User: The target is a CXXX repeat peptide modification system protein from Clostridium, possibly just one domain: MDEKVLGQIKKEERDIIQDLYERINSLESLAITLSEKSLDTDEEEMFYTKLLKDFNETNRKYNDFWKYISNKYNVTLGKCYIDFSDCLIYSAE
The starting design is a 77-residue minibinder: MRKFTLKDFEDLKRLLEELAEKIPPMVREVAAETARKVLEKGLPIDELISRLKILFEIFELEQWEVVKKFLEEKRRQ

Modelled complex:
């Protein structure tokens, strides 16, 4: 089955979106680790709050950058994905 | 990419104890638990580096440079 290529993003664009993607995944993993703890102290609650703030801000940047990609390359988030190794946009359908 | 091993985990715990006066107890706990999950899932050391970078960043801990060098040295073995 041939993979359908929808476009090729620039290396600079790949670097930005890959960094955001990887940061989101790492924040999510940390959040899971923290959620397995009882948050009994003010310090623990403050850390969780900072983590959630960073997660929300990173997600906002990721979504904003995907909007830029979607408009520039005429693709739709949810119907495609980017392979960071070759900078190609593939159809997810 | 070299996988994070049980020996690497024990070495990391010793490093975190050596830095205990400068790293808050909660950060050390989360770091150790994060490393344990990477070990159990057989994930590469790069995954641990990524997660711990964020943890130390949020708390603005300079000791990240020490931990990063340790993990990068382990990655090269």
């Amino acid at each position: 089955m041939d993979e359908k290529v929808l476009g090729q993003i620039k290396k600079e664009e790949r670097d930005i979106i890959q960094d955001l993607y990887e940061r989101i995944n790492s924040l999510e993993s940390l959040a899971i680790t923290l959620s397995e703890k009882s948050l009994d102290t003010d310090e623990e609650e403050m850390f969780y709050t900072k983590l959630l703030k960073d997660f929300n801000e990173t997600n906002r940047k990721y979504n904003d950058f995907w909007k830029y990609i979607s408009n520039k390359y005429n693709v739709t988030l949810g119907k495609c994905y980017i392979d960071f190794s070759d900078c190609l946009i593939y159809s997810a359908e | 990419m070299r996988k994070f091993t049980l020996k690497d985990f024990e070495d990391l715990k010793r490093l975190l104890e050596e830095l205990a006066e400068k790293i808050p107890p909660m950060v050390r706990e989360v770091a150790a638990e994060t490393a344990r999950k990477v070990l159990e899932k057989g994930l590469p050391i790069d995954e641990l580096i990524s997660r711990l970078k964020i943890l130390f960043e949020i708390f603005e801990l300079e000791q990240w440079e020490v931990v990063k060098k340790f993990l990068e040295e382990k990655r090269r073995q």
How does it sit?

Model: The binder's helices 2 and 3 lie against a mostly helical surface. Binder M26, I54, L55, I58 and F59 cover a hydrophobic patch around target L27, L30, F47 and L51. At the edges, binder E29 and E57 form salt bridges with target K37 and R23. Every structure and binding change here is a computed prediction, unconfirmed by measurement.

User: What does E57N do?

Model: It is predicted to destabilize the complex greatly. Asparagine is shorter than glutamate and neutral, so it cannot keep the salt bridge to target R23. That may be the cause, but the mutant's pose is uncertain.

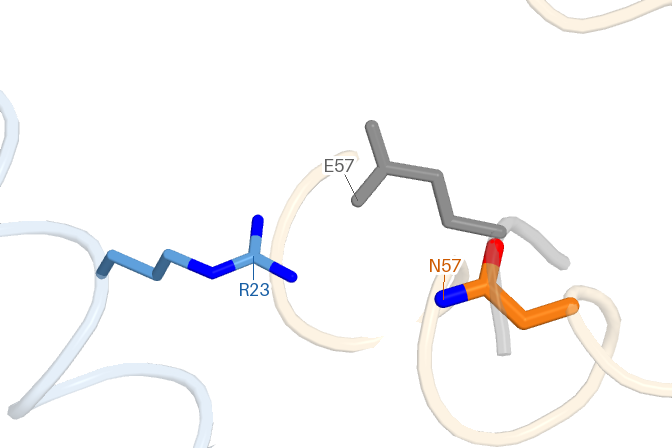
E57N near target R23, overlaid on the earlier design's pose, with the old side chain gray, the new one orange and target residues blue. These views use one predicted model apiece and draw its polar contacts as dashes; some don't hold up in repeat predictions, and the text doesn't count them.

User: And E57K?

Model: This mutant is less likely to bind, by the model, and has no reliable pose. Lysine could repel target R23, but neutral asparagine fares worse, so repulsion is not the whole explanation.

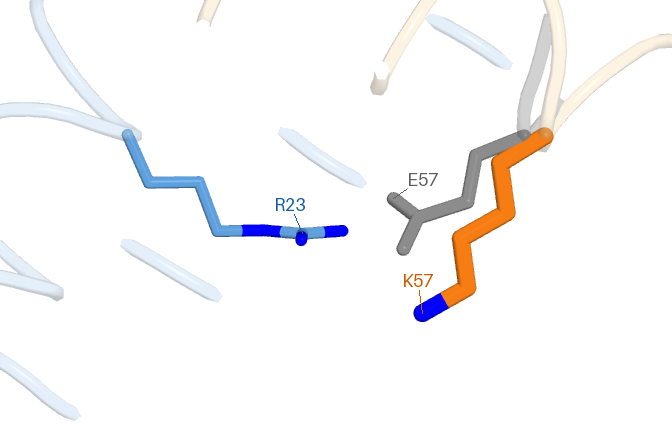
E57K with target R23.

User: What about S50A with E57R?

Model: The pair is predicted to be strongly destabilizing, again with an uncertain pose. Alanine cannot make serine's hydrogen bond to target S26, and arginine gives up the attraction to target R23. This mutant alone cannot separate the two effects.

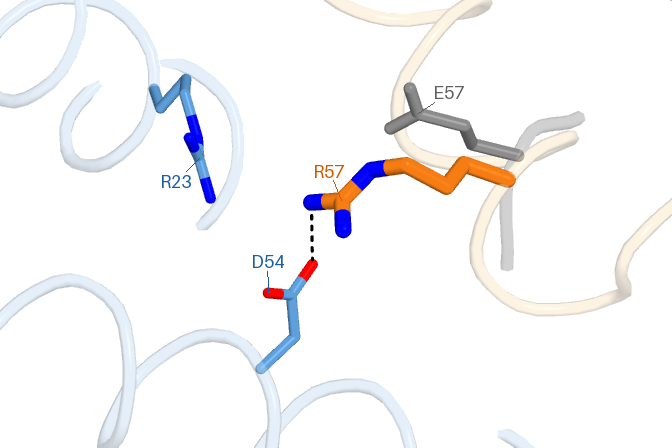
E57R with target R23 and D54.

User: And S50A by itself?

Model: Predicted stability is essentially unchanged, though alanine only grazes target S26. The hydrogen bond seems dispensable, which points to E57R as the problem in the pair. The starting design remains the best so far.

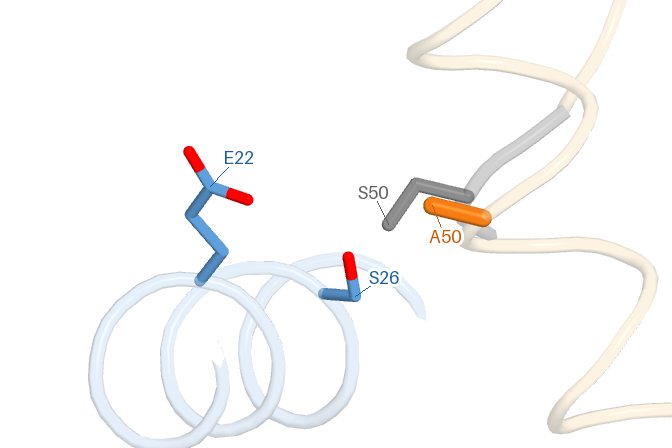
S50A with target E22 and S26.

User: What happens with M26F?

Model: It is predicted to stabilize the complex. Methionine packs against target E44 and F47; phenylalanine keeps those and reaches target L34, K37 and L39, where a helix gives way to a loop. The broad ring probably fills this hollow better. Binder K37 loses its hydrogen bond to target T33, and binder L55 its contact with target L30, yet this becomes the best design so far.

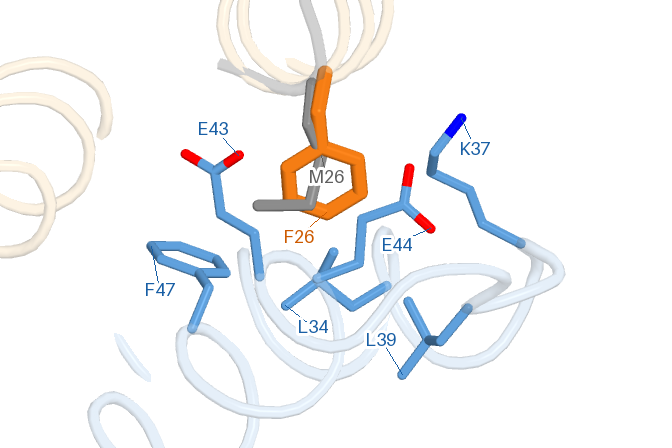
M26F among target L34, K37, L39, E44 and F47.

User: What does I58Y do on top of that?

Model: It makes the design far more likely to bind, by the model, and is carried forward. Tyrosine still packs against target F47 and K50 but leaves L51. Its ring may suit the aromatic F47 and lysine's long carbon chain, though the contacts do not explain so large a gain. Binder K37 regains its hydrogen bond to target T33. Binder I54 and E57 both lose target R23, so that salt bridge appears unnecessary in this design.

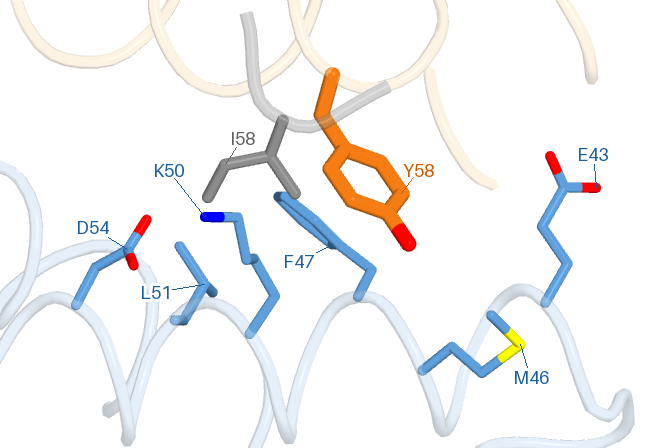
I58Y with target F47, K50 and L51.

User: How about T34Q with S50R?

Model: Together they are predicted to stabilize the complex, giving a new best design so far. Threonine hardly reaches the target, whereas the longer glutamine packs against target S29 and L30 and hydrogen-bonds to T33 and to both the side chain and backbone of S29. Arginine replaces a faint touch on target S26 with a salt bridge to E22. Binder E47 also gains a hydrogen bond to target S26, while binder K37 loses its salt bridge to target E36. Either mutation could supply the gain.

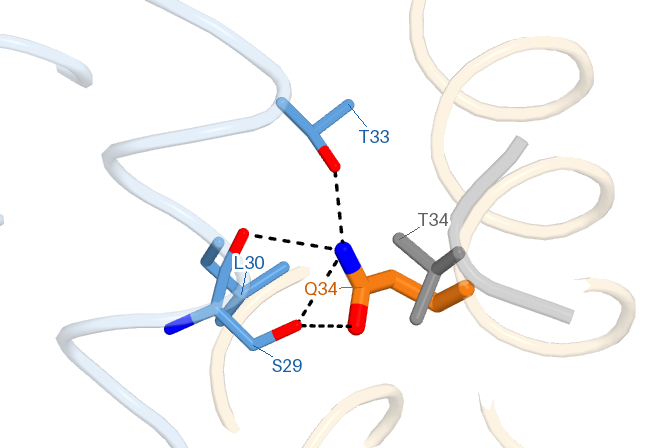
T34Q with target S29, L30 and T33.

User: And R50H with I54W?

Model: This mutant is much less likely to bind, by the model, and cannot be placed with confidence. Histidine is poorly suited to keeping the salt bridge with target E22, and tryptophan may be too bulky where isoleucine fits against target L27 and L30.

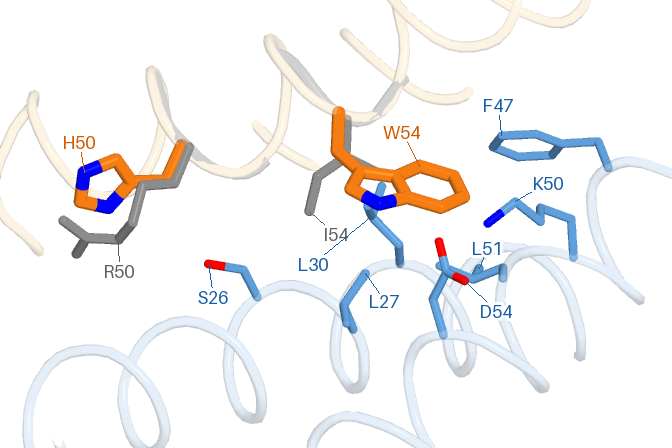
I54W and R50H, with target residues including S26, L27, L30 and F47.

User: What about F26N with Y58I?

Model: A large destabilization is predicted. Asparagine hydrogen-bonds to target E44 but gives up the ring's hydrophobic packing, while isoleucine trades target K50 for L51. Reversing the helpful I58Y probably accounts for some of the loss, leaving the share of F26N unclear.

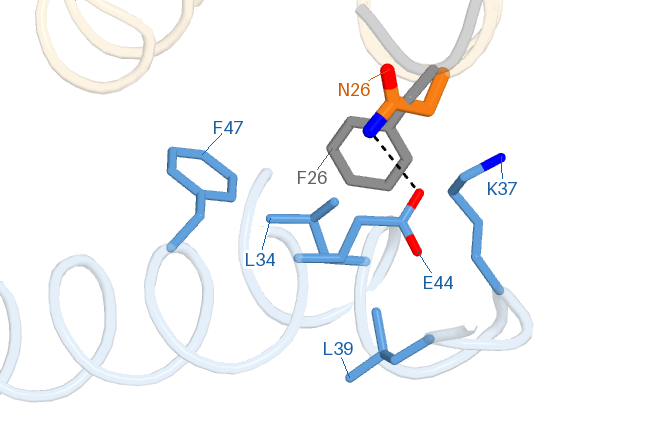
F26N among target L34, K37, L39, E44 and F47.

User: What does R50N do?

Model: The mutant is about as likely to bind, by the model, and is not kept. Asparagine only brushes target E22 and S26; the salt bridge goes, as does binder E47's hydrogen bond. This suggests that T34Q drives the earlier paired gain, and casts suspicion on I54W rather than R50H.

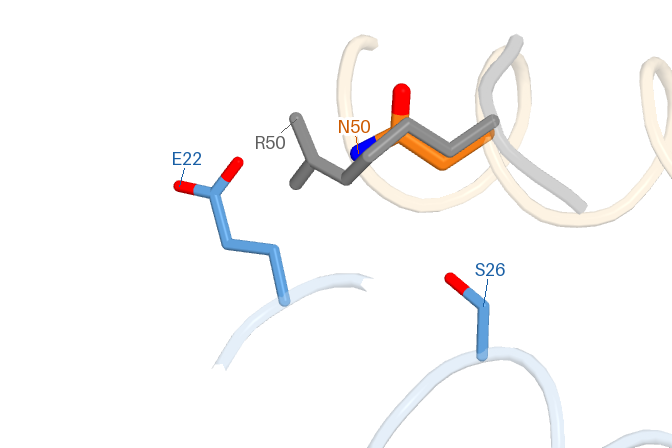
R50N with target E22 and S26.

User: And R51K?

Model: Predicted stability hardly moves, so arginine stays. Lysine still packs against target S26 and S29 without arginine's hydrogen bond to S29, and binder E47 again loses target S26. Neither bond seems to matter much.

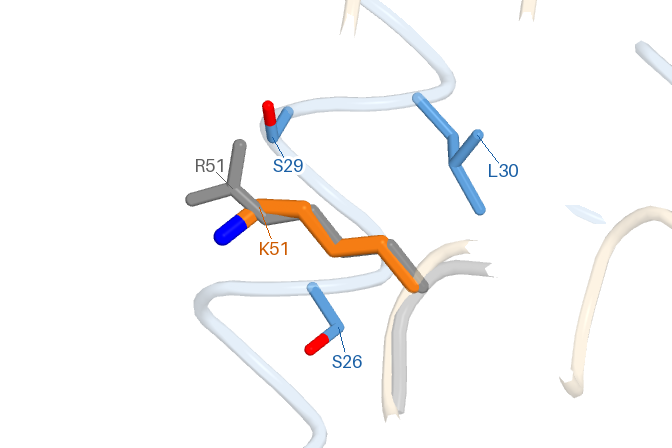
R51K with target S26, S29 and L30.

User: What about F26L?

Model: It is predicted to destabilize the complex. Leucine keeps target L34, K37, L39 and E44 but misses F47, and binder V30 loses target L34 and K37. A new salt bridge from binder E33 to target K37 does not compensate. Phenylalanine seems to span the hollow in a way that neither leucine nor methionine can.

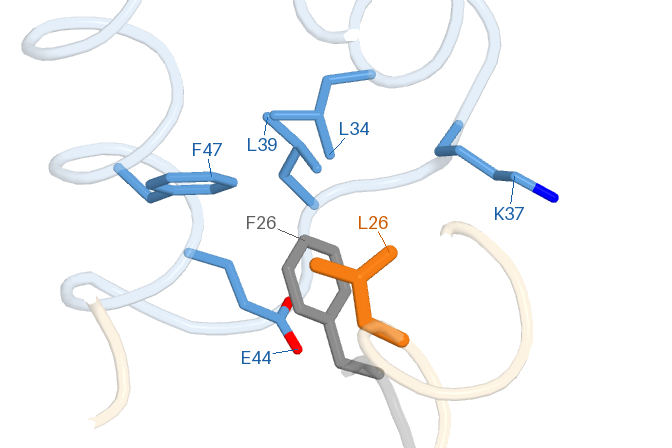
F26L among target L34, K37, L39, E44 and F47.

User: How does V30W with Y58F fare?

Model: It is far less likely to bind, by the model, with no dependable pose. Tryptophan may crowd target L34 and K37, where the small valine packs. Phenylalanine keeps a ring for target F47 and K50 but lacks tyrosine's hydroxyl. Their separate effects are unknown.

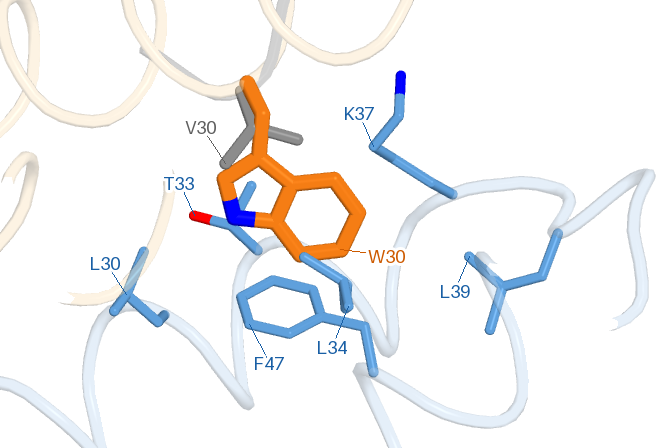
V30W, overlaid on the earlier design's pose, near target T33, L34 and K37.

User: And E29S with F59L?

Model: These are predicted to destabilize the complex severely, and the binder docks differently. Binder residue 29 swaps its salt bridge with target K37 for contact with I32, and residue 59 moves from target E43 and F47 to L52 and F55. The original side chains may help fix the pose, but neither is changed alone.

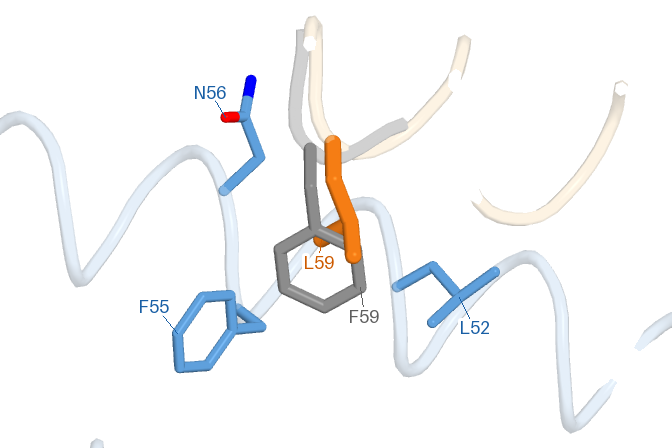
F59L with target L52, F55 and N56, with the old binder overlaid on the new pose.

User: What does F26R do?

Model: It leaves the design less likely to bind, by the model. Arginine forms a salt bridge with target E44 and a hydrogen bond to the backbone of L34, but sits near the like charge of target K37. Packing against target L34, L39 and F47 disappears, along with binder V30's contacts. Polar bonds seem a poor substitute for a ring here.

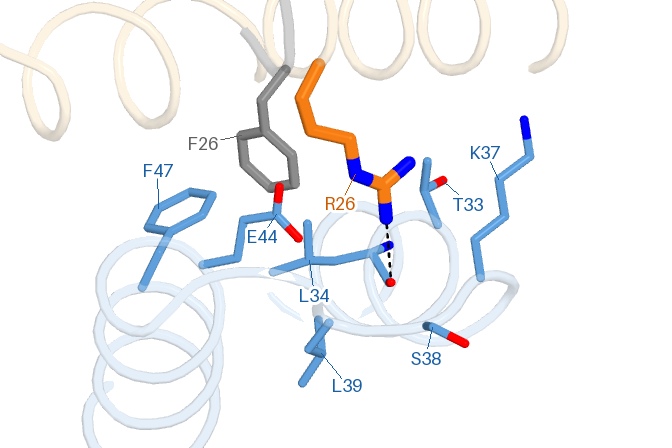
F26R with target L34, K37, L39, E44 and F47.

User: What about F26L with L55S?

Model: The predicted destabilization is large. Leucine 26 now misses both target L39 and F47, and serine 55 scarcely touches target L30 and F47, where leucine packed against F47. The loss exceeds that of F26L alone, suggesting that binder position 55 needs hydrophobic bulk.

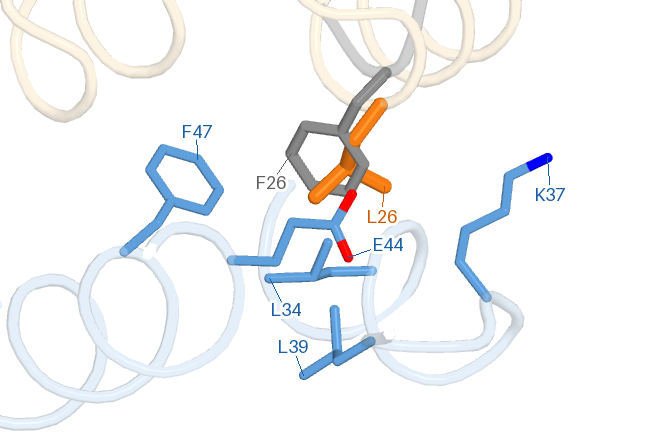
F26L with target L34, K37, L39, E44 and F47.

User: And Q34I?

Model: It is predicted to destabilize the complex. Isoleucine still packs against target L30 but cannot make the hydrogen bonds to target S29 and T33. Binder K37 regains its salt bridge to target E36 without offsetting the loss. This supports a real role for glutamine's long, polar side chain.

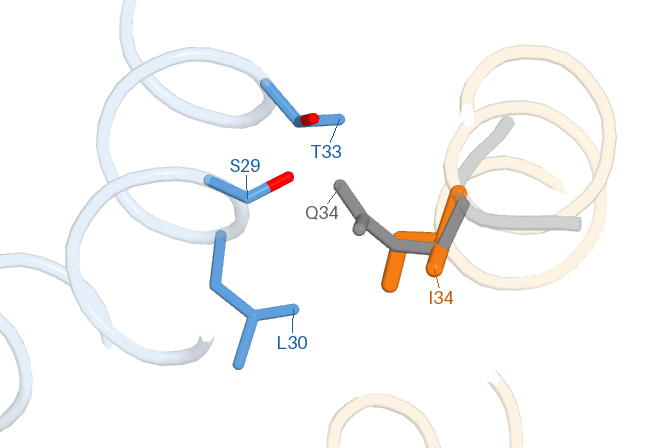
Q34I with target S29, L30 and T33.

User: What about K37T with R51Y?

Model: The pair leaves predicted stability about the same and is not kept. Threonine loses the hydrogen bond to target T33 and only grazes S29. Tyrosine packs against target S26 and S29 but drops the hydrogen bond to S29. Both positions look tolerant, although opposite effects could cancel.

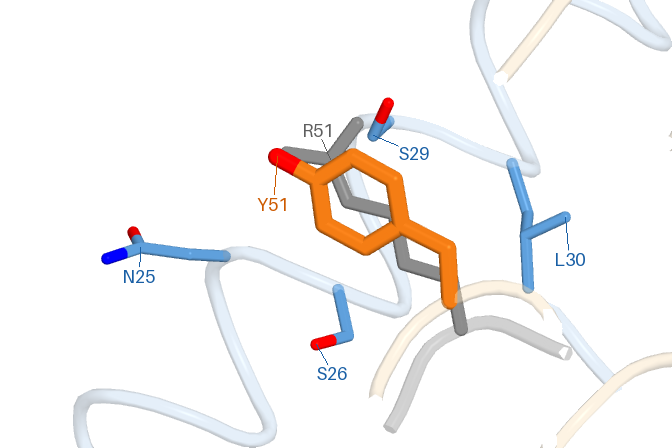
R51Y with target N25, S26, S29 and L30.

User: Which design is best overall?

Model: The one carrying M26F, T34Q, S50R and I58Y. It has a confidently predicted interface and is far more likely to bind than the start, by the model. Its sequence is: MRKFTLKDFEDLKRLLEELAEKIPPFVREVAAEQARKVLEKGLPIDELIRRLKILFEYFELEQWEVVKKFLEEKRRQ

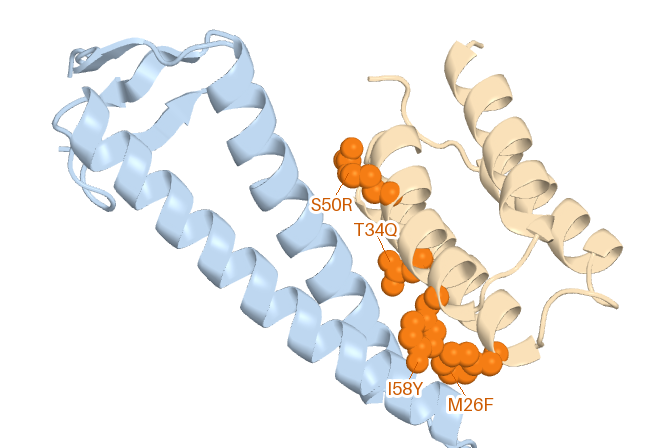
The whole final complex, with the target pale blue, the binder pale orange and side chains that differ from the start as orange spheres.

User: So what does this target want from a binder?

Model: The predictions favor aromatic rings around target F47: phenylalanine at binder position 26, reaching across to target L34 and L39, and tyrosine at 58, lying against target K50. They also favor glutamine at 34, hydrogen-bonding to target S29 and T33. Binder L55 appears to support this core. Binder V30, I54, F59 and E29 are sensible to retain, though the evidence comes only from paired mutations.

Binder positions 50 and 51, and perhaps 37, accept varied side chains. Glutamate is the safest choice at 57, since every replacement tried in the starting design is predicted to hurt, even though its salt bridge later disappears. The predictions argue against smaller or polar residues at 26, a hydrophobic isoleucine at 34, serine at 55 and, less certainly, tryptophan at 30 or 54.